The target is TsaE, a tRNA threonylcarbamoyladenosine biosynthesis protein from Eubacteriales.

Target sequence: MTHSEKIRLSPDNRYSVVTRGVVETESLGRRLAALLRDNPSLPRYVALFGGLGAGKTSFVRGFVSELSTARVKSPTFVLVQEYPASPAPVFHFDMYRIEGEDDLYSVGYYDYLIKDGFILVEWSERIPWALPGERIEVAIKNDDVSSPDSRQISISLQKEDGYENTRT

Starting design, an 80-residue minibinder: SELSREEMERILEELRREVDRFIEEGGGERRAIRSLKRSVRRIRRRMPRRSRREAARALSEYAKELGYEEYIPYVVLFLL

This is the structural model for those sequences.
Amino acid sequence: MTHSEKIRLSPDNRYSVVTRGVVETESLGRRLAALLRDNPSLPRYVALFGGLGAGKTSFVRGFVSELSTARVKSPTFVLVQEYPASPAPVFHFDMYRIEGEDDLYSVGYYDYLIKDGFILVEWSERIPWALPGERIEVAIKNDDVSSPDSRQISISLQKEDGYENTRT
Amino acid sequence: SELSREEMERILEELRREVDRFIEEGGGERRAIRSLKRSVRRIRRRMPRRSRREAARALSEYAKELGYEEYIPYVVLFLL
Repeated sequence: MTHSEKIRLSPDNRYSVVTRGVVETESLGRRLAALLRDNPSLPRYVALFGGLGAGKTSFVRGFVSELSTARVKSPTFVLVQEYPASPAPVFHFDMYRIEGEDDLYSVGYYDYLIKDGFILVEWSERIPWALPGERIEVAIKNDDVSSPDSRQISISLQKEDGYENTRT
Repeated sequence: SELSREEMERILEELRREVDRFIEEGGGERRAIRSLKRSVRRIRRRMPRRSRREAARALSEYAKELGYEEYIPYVVLFLL
């Protein structure tokens, strides 16, 4: 198989692909990590969306493997894992058990947002009020019953545009 | 391009004044939160992304010094 190409966001800040199996999903994670490492103008916050078994942790494993030799562990019970990495650490959250703002405070979520690092948040749909305005969103679906190993993955850049100059 | 030290200090002073106003307007009330969001987002556009994290850190420390840690999430999220 040919090596995967670099991720190139469309003019409307989107990228979509179908992956077939864990290896391709991990490769996409590596390519996103490379994109964010090589483009400091992009946000280093990645909000992951998708149901149970969609491939979010496989994507995270790929991402982390581009930046680190650390083994990825599910943070579901400890809520956050840190992986030493280059050029900065990776902070990996799993929000499945988060029930509200008090839980976010308990895990130190806002303290991590201001550290120098890459932030990956599984189950971001659980914390919509706490997502930064500028972020990468990764949505993973597995709706094709005829291809159970297929995943429809979209990557998008969310950002606040410059209309604020007209209001001052 | 990058902000000079003087430019960054001027922006931080503007942000501190917006936090002060937010507290004076009642803090956690919906109207005050919306006003803080608009003001901080306007100022944010004048900063490169790496400076926004520095500003969020500085304002988090400011809020702690004032005893208003409960408002740190608003400042962090509106700057980032």

All structures and binding outcomes here are computational estimates, and none has been measured.

The binder's helix 4 lies along a largely nonpolar surface, with P73 against target Y105 and Y110, V76 against target L113 and I114, and L77 against target Y110, A130 and P132. The terminal L80 also meets target L113. Arginines supply most of the polar contacts. From helix 3, R49 and R52 form salt bridges with target E134, R53 pairs with target D116, and R57 hydrogen-bonds to the backbone of target I114. From helix 2, R41 pairs with target E160.

Each variant is made from the template, meaning the best design so far, and every change is in the binder.

## Variant 1: R41Y/R44K

R41Y/R44K, in helix 2, ranks higher than the starting design. The tyrosine replaces the salt bridge to target E160 with a hydrogen bond and lies along the target's E160–G162 loop. K44 forms a salt bridge with target E134, which R44 only grazed. Elsewhere, binder K37 pairs with target E160, and binder L77 gains a backbone hydrogen bond to target G133. Either change could be responsible, and both enter the template.

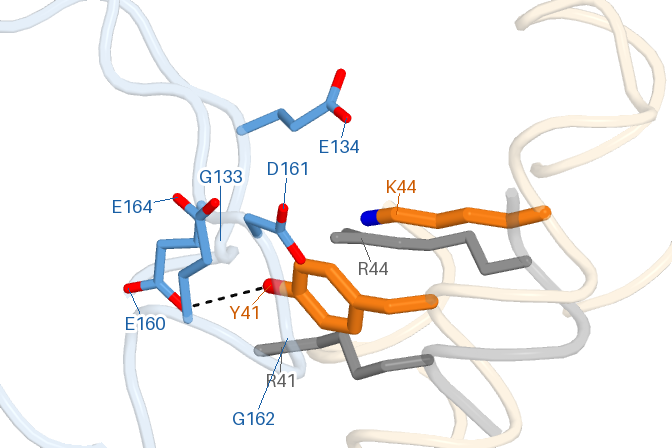
R41Y/R44K near target E134 and E160–G162, with old side chains in gray, new ones in orange and target residues in blue. Here and below, any dashes link polar atoms that lie close in one sampled model; the text goes by what most predictions agree on, which may be fewer bonds.

## Variant 2: L36F/L80I

L36F/L80I is predicted to be helpful. Position 36, in helix 2, has no lasting contact with the target as either residue. At the binder's tip, the branched isoleucine keeps target L113 and adds target P132. That broader nonpolar contact may explain the gain, though F36 could also act within the binder's fold. Both changes are kept.

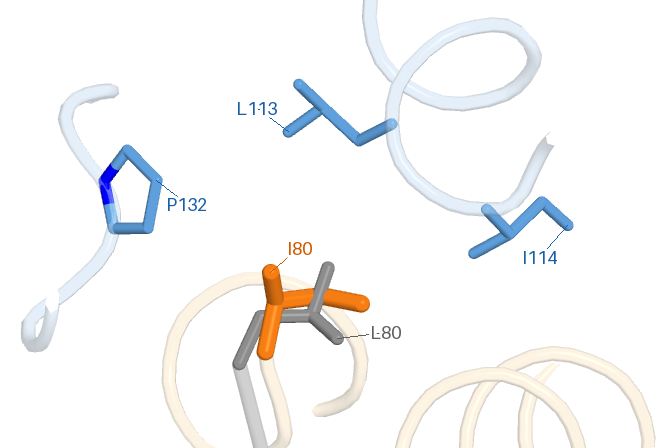
L80I beside target L113, I114 and P132.

## Variant 3: R53L/I80G

With R53L/I80G, the design ranks far lower. Leucine in helix 3 still touches target I114 but cannot keep the salt bridge to target D116 or the hydrogen bond to the backbone of target K115. Glycine leaves no side chain to cover target L113 and P132. Binder R49 also loses its contacts with target S41–P43. Polar and nonpolar losses come together, so their shares are unclear. The template stands.

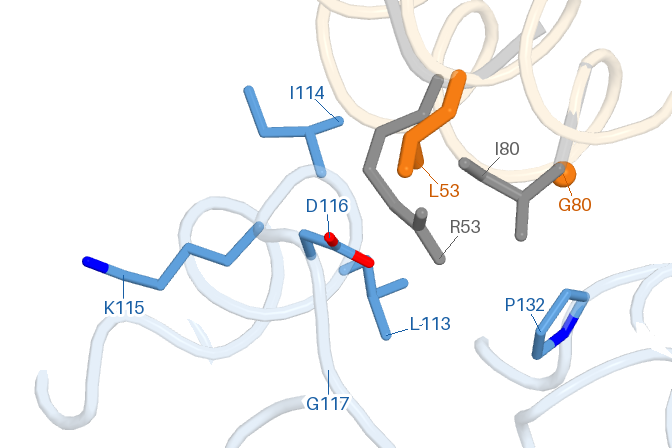
R53L/I80G with target L113–D116 and P132.

## Variant 4: P48D

P48D ranks higher and joins the template. Neither residue holds a contact with the target from this loop, although neighboring binder R49 now rests against target E134. Aspartate often caps the start of a helix, so it may steady helix 3, but the contacts do not establish this.

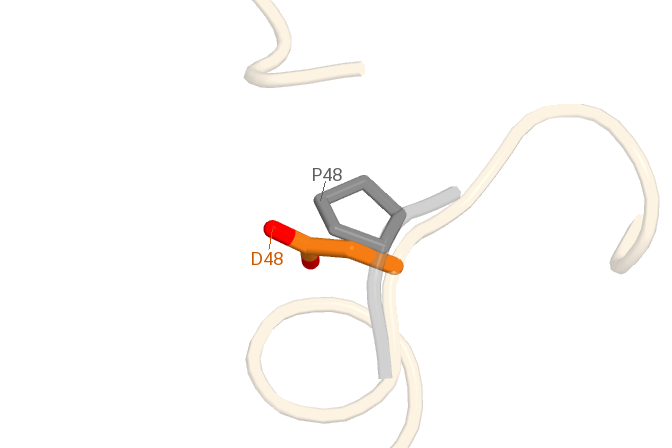
P48D, with no target residue close enough to be drawn.

## Variant 5: R52Q

R52Q is predicted to be harmless, ranking about level with the template, and is not adopted. The neutral glutamine gives up a salt bridge from helix 3 to target E134, and nonpolar contacts shift elsewhere. This bridge appears dispensable, perhaps because binder K44 and R49 already pair with the same glutamate.

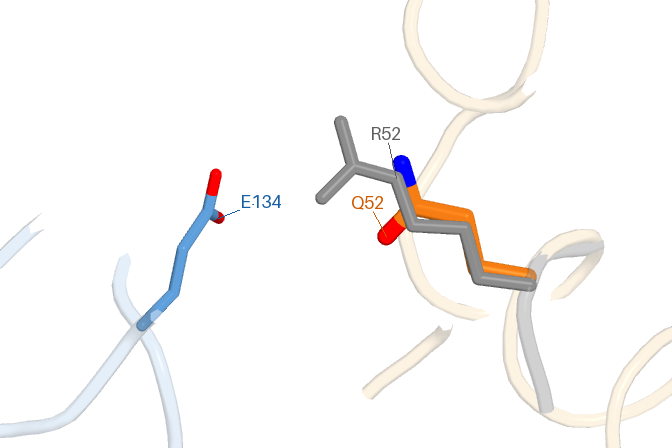
R52Q near target E134.

## Variant 6: R52H

At the same position, R52H ranks lower and is set aside. Histidine also loses the salt bridge to target E134, but glutamine lost it at no evident cost, so that does not explain the drop. Histidine's ring or its weaker preference for helices may suit the site less well.

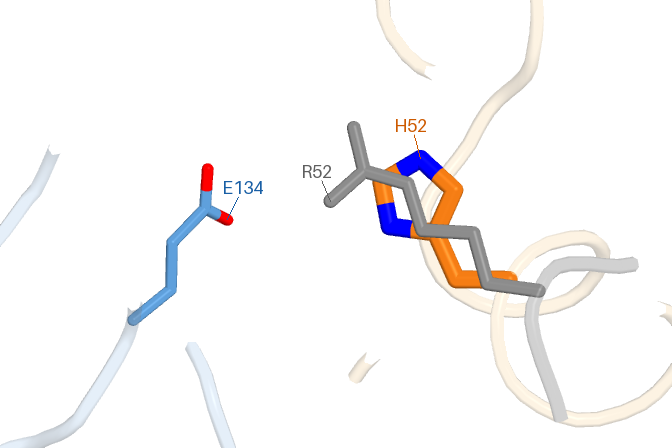
R52H near target E134.

## Variant 7: L77E

L77E is predicted to be very harmful, and the binder can no longer be placed reliably on the target. In the template, this helix 4 leucine sits among target Y110, A130 and P132 while its backbone bonds to target G133. Burying a charged carboxylate among those nonpolar groups is probably costly. Leucine stays.

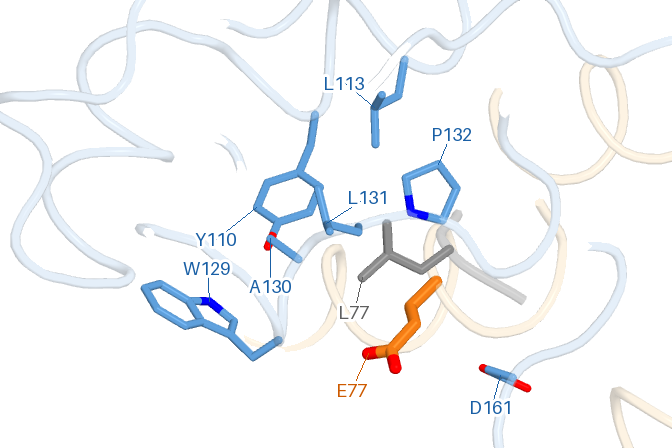
L77E among target Y110, A130 and P132.

## Variant 8: R34T/R45Q

R34T/R45Q leaves the ranking about unchanged. Both helix 2 arginines are peripheral, with R34 brushing target N165 and R45 brushing target D161. T34 makes no persistent contact, and Q45 only skims target E134. These positive charges seem to add little, and the template is left as it is.

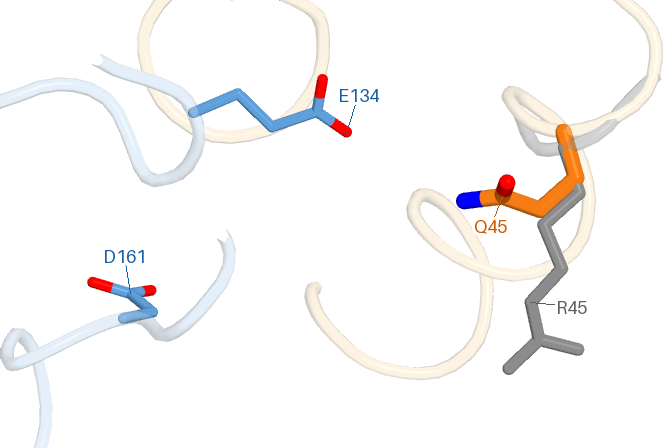
R45Q near target E134 and D161.

## Variant 9: R38F/E69W

The pair R38F/E69W ranks lower. In helix 2, F38 settles against target Y163, where arginine only grazed target G162. In helix 4, position 69 remains at the fringe of target Y105. The contacts do not account for the decline, though trading charged surface residues for exposed aromatics may disfavor the binder itself. Neither change is kept.

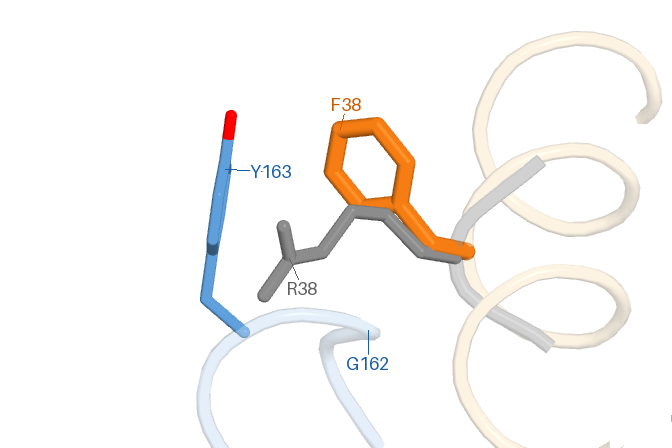
R38F beside target G162 and Y163.

## Variant 10: R49K

R49K is predicted to be harmful. Lysine keeps the hydrogen bond to the backbone of target S41, but loses the salt bridge to target E134 and the contact with target L42 and P43. The bond from binder L77 to target G133 also disappears. Charge alone seems insufficient at the start of helix 3, where arginine's broad guanidinium group can span several partners. R49 remains.

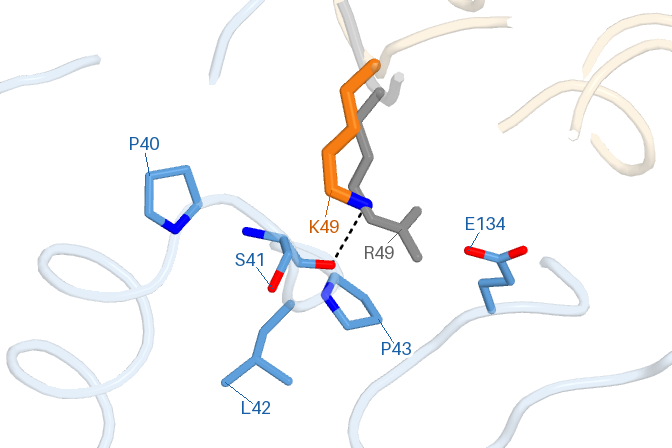
R49K with target P40–P43 and E134.

## Variant 11: V76L

V76L ranks far below the template and is dropped. Valine fits against target L113 and I114, whereas the longer leucine meets target Y110 instead. Binder R49 shifts too, trading its hydrogen bond to target S41 for the backbones of target P40 and L42. This suggests that a little extra bulk on helix 4 alters how the whole binder sits.

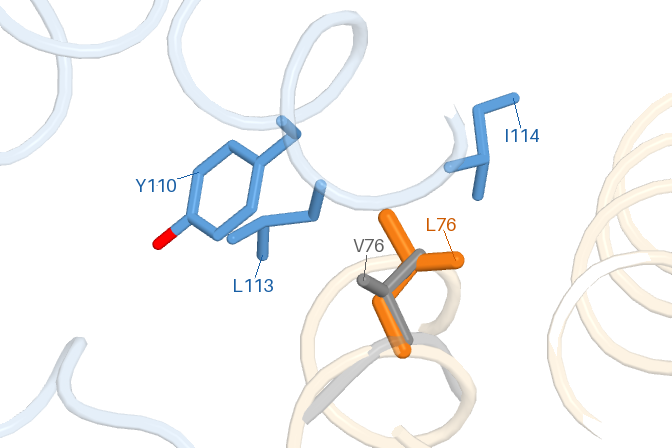
V76L beside target Y110, L113 and I114.

## Variant 12: R30L/L77F

R30L/L77F ranks far lower, with no trustworthy bound arrangement. In the template, R30 of helix 2 does not engage the target, while L77 nestles against target Y110, A130 and P132. A ring too large for that site is the likelier cause, although R30L is not tested separately. Both changes are discarded.

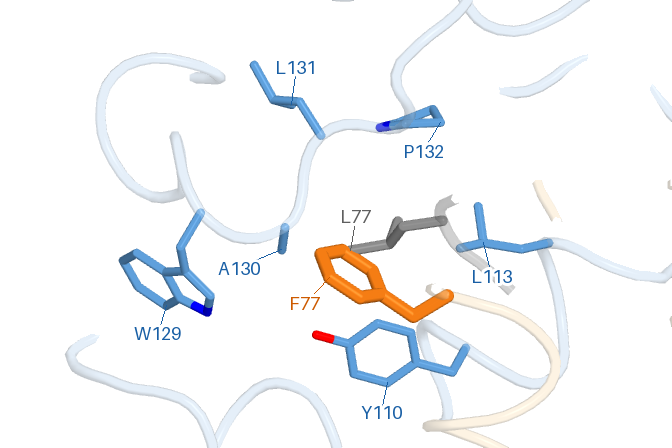
L77F among target Y110, A130 and P132.

## Variant 13: Y41R

Y41R, which restores the starting residue, ranks lower. Tyrosine hydrogen-bonds to target E160 and lies against target E160 and G162, while arginine here only leans on target D161. Because K44 is retained, this variant isolates a benefit of tyrosine, whose flat ring and hydroxyl plausibly suit this loop. Y41 stays.

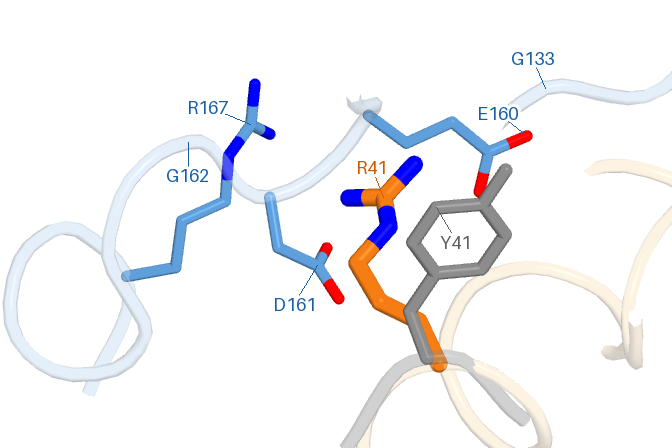
Y41R beside target E160, D161 and G162.

## Variant 14: A56S/I80M

A56S/I80M is predicted to be strongly harmful. Serine in helix 3 makes fuller contact with target I114 than alanine did, but methionine only skims target L113 and P132, where isoleucine sat firmly. Binder R49 also loses some packing. The flexible methionine may fill the site poorly, or the polar serine may be unwelcome beside a nonpolar residue. Neither is adopted.

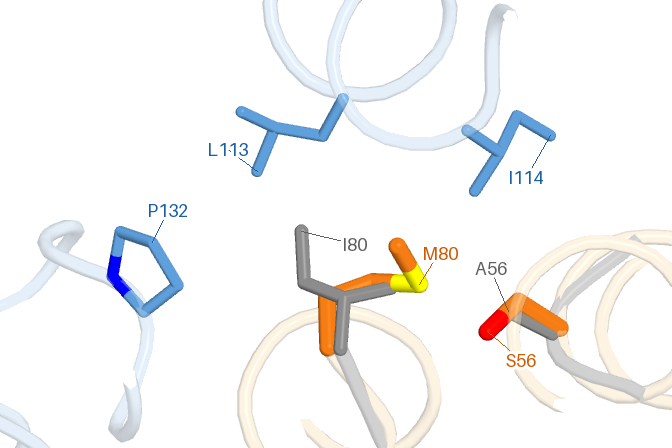
A56S/I80M with target L113, I114 and P132.

## Variant 15: A56H/E69Q

A56H/E69Q ranks far lower and yields no dependable model of the complex. In the template, A56 just reaches target I114 and E69 just reaches target Y105. Light contact need not mean spare room, and histidine may crowd the space that alanine occupies. E69Q could also contribute. The template is unchanged.

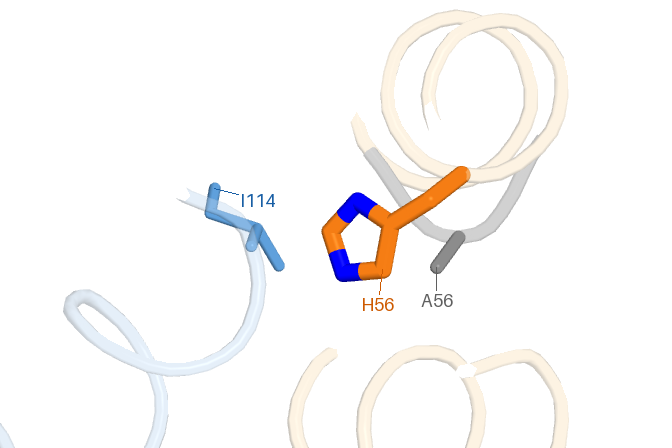
A56H next to target I114.

## Variant 16: Y41R/I80Q

Together, Y41R/I80Q are predicted to be very harmful and are not kept. R41 forms a salt bridge with target E160 but lacks tyrosine's packing on the loop. Q80 hydrogen-bonds to the backbone of target L113 in place of nonpolar contact with target L113 and P132. The drop exceeds that of Y41R alone, suggesting that the new bond is a poor substitute for isoleucine's fit.

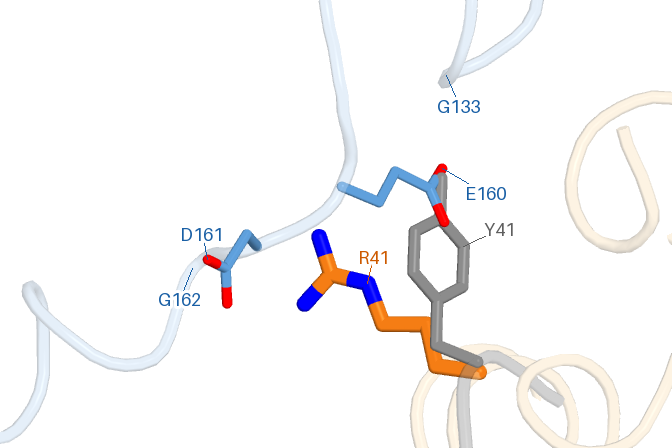
Y41R near target G133 and E160–G162.

## Variant 17: R30K/P73Y

The ranking falls far lower with R30K/P73Y. Position 30 stays out of contact. In helix 4, Y73 keeps target Y110 but leaves target Y105 to touch and hydrogen-bond with target W129. Meanwhile, binder L77 loses its bond to target G133, and binder I80 comes away from target L113 and P132. The large ring probably displaces the end of the helix. Neither change carries forward.

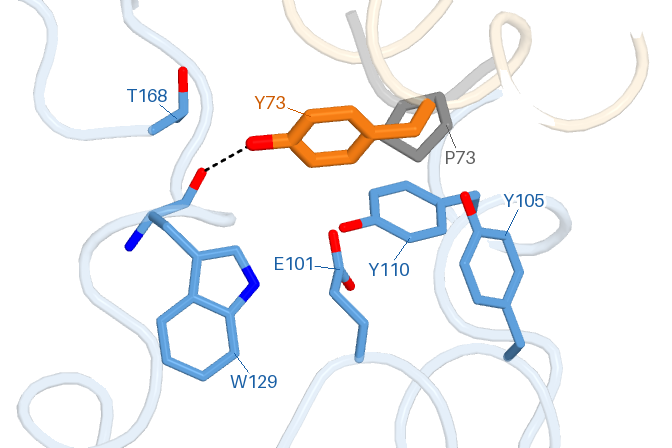
P73Y among target Y105, Y110 and W129.

## Variant 18: Y41R/I80L

Y41R/I80L returns both positions to their starting residues and ranks far lower. R41 again pairs with target E160 but misses target G162. L80 holds target L113 without reaching target P132, and the bond from binder L77 to target G133 is lost. Since Y41R alone costs less, isoleucine's shape appears to matter even against its isomer. The template keeps Y41 and I80.

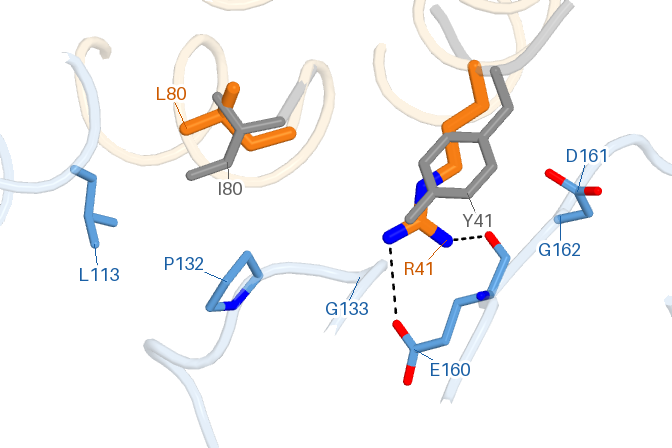
Y41R/I80L with target L113, P132, G133 and E160–G162.

## The final design

The best design is variant 4, which carries L36F/R41Y/R44K/P48D/L80I. It ranks far higher than the start, and its interface is predicted with confidence.

Final sequence: SELSREEMERILEELRREVDRFIEEGGGERRAIRSFKRSVYRIKRRMDRRSRREAARALSEYAKELGYEEYIPYVVLFLI

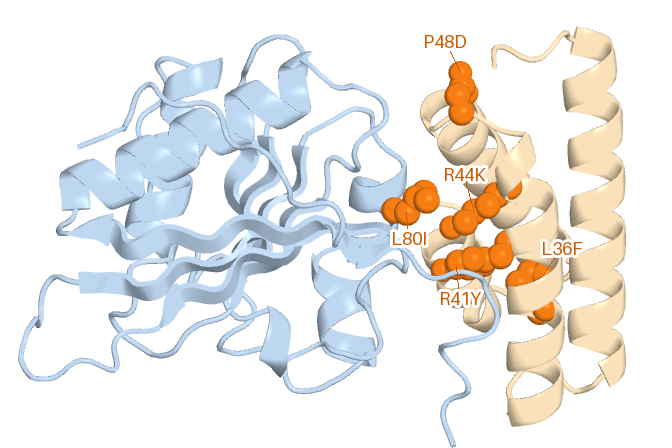
The final complex, with the target in pale blue, the binder in pale orange and side chains that differ from the start as orange spheres.

## What the target favors

The predictions favor closely fitted nonpolar side chains on the target surface formed by Y105, Y110, L113, I114, A130 and P132. The binder supplies P73, V76, L77 and I80, with L77 also bonding to the backbone of target G133. Shape appears to count along with hydrophobicity: leucine at 76 and glutamate at 77 each rank far lower, as do paired changes that put an aromatic at 73 or 77 or replace I80.

Around this patch, the predictions favor binder tyrosine at 41 against the target's E160–G162 loop, and arginine rather than lysine at 49 between target S41–P43 and E134. Binder K37, K44 and R53 complement target E160, E134 and D116, respectively, and binder R57 bonds to the backbone of target I114, though none of these is tested alone. Aspartate is preferred to proline at binder position 48.

The binder's charges at 34, 45 and 52 look dispensable, though histidine at 52 is disfavored. On the weaker evidence of paired changes, the predictions also favor keeping alanine at 56 and avoiding aromatics at the peripheral positions 38 and 69.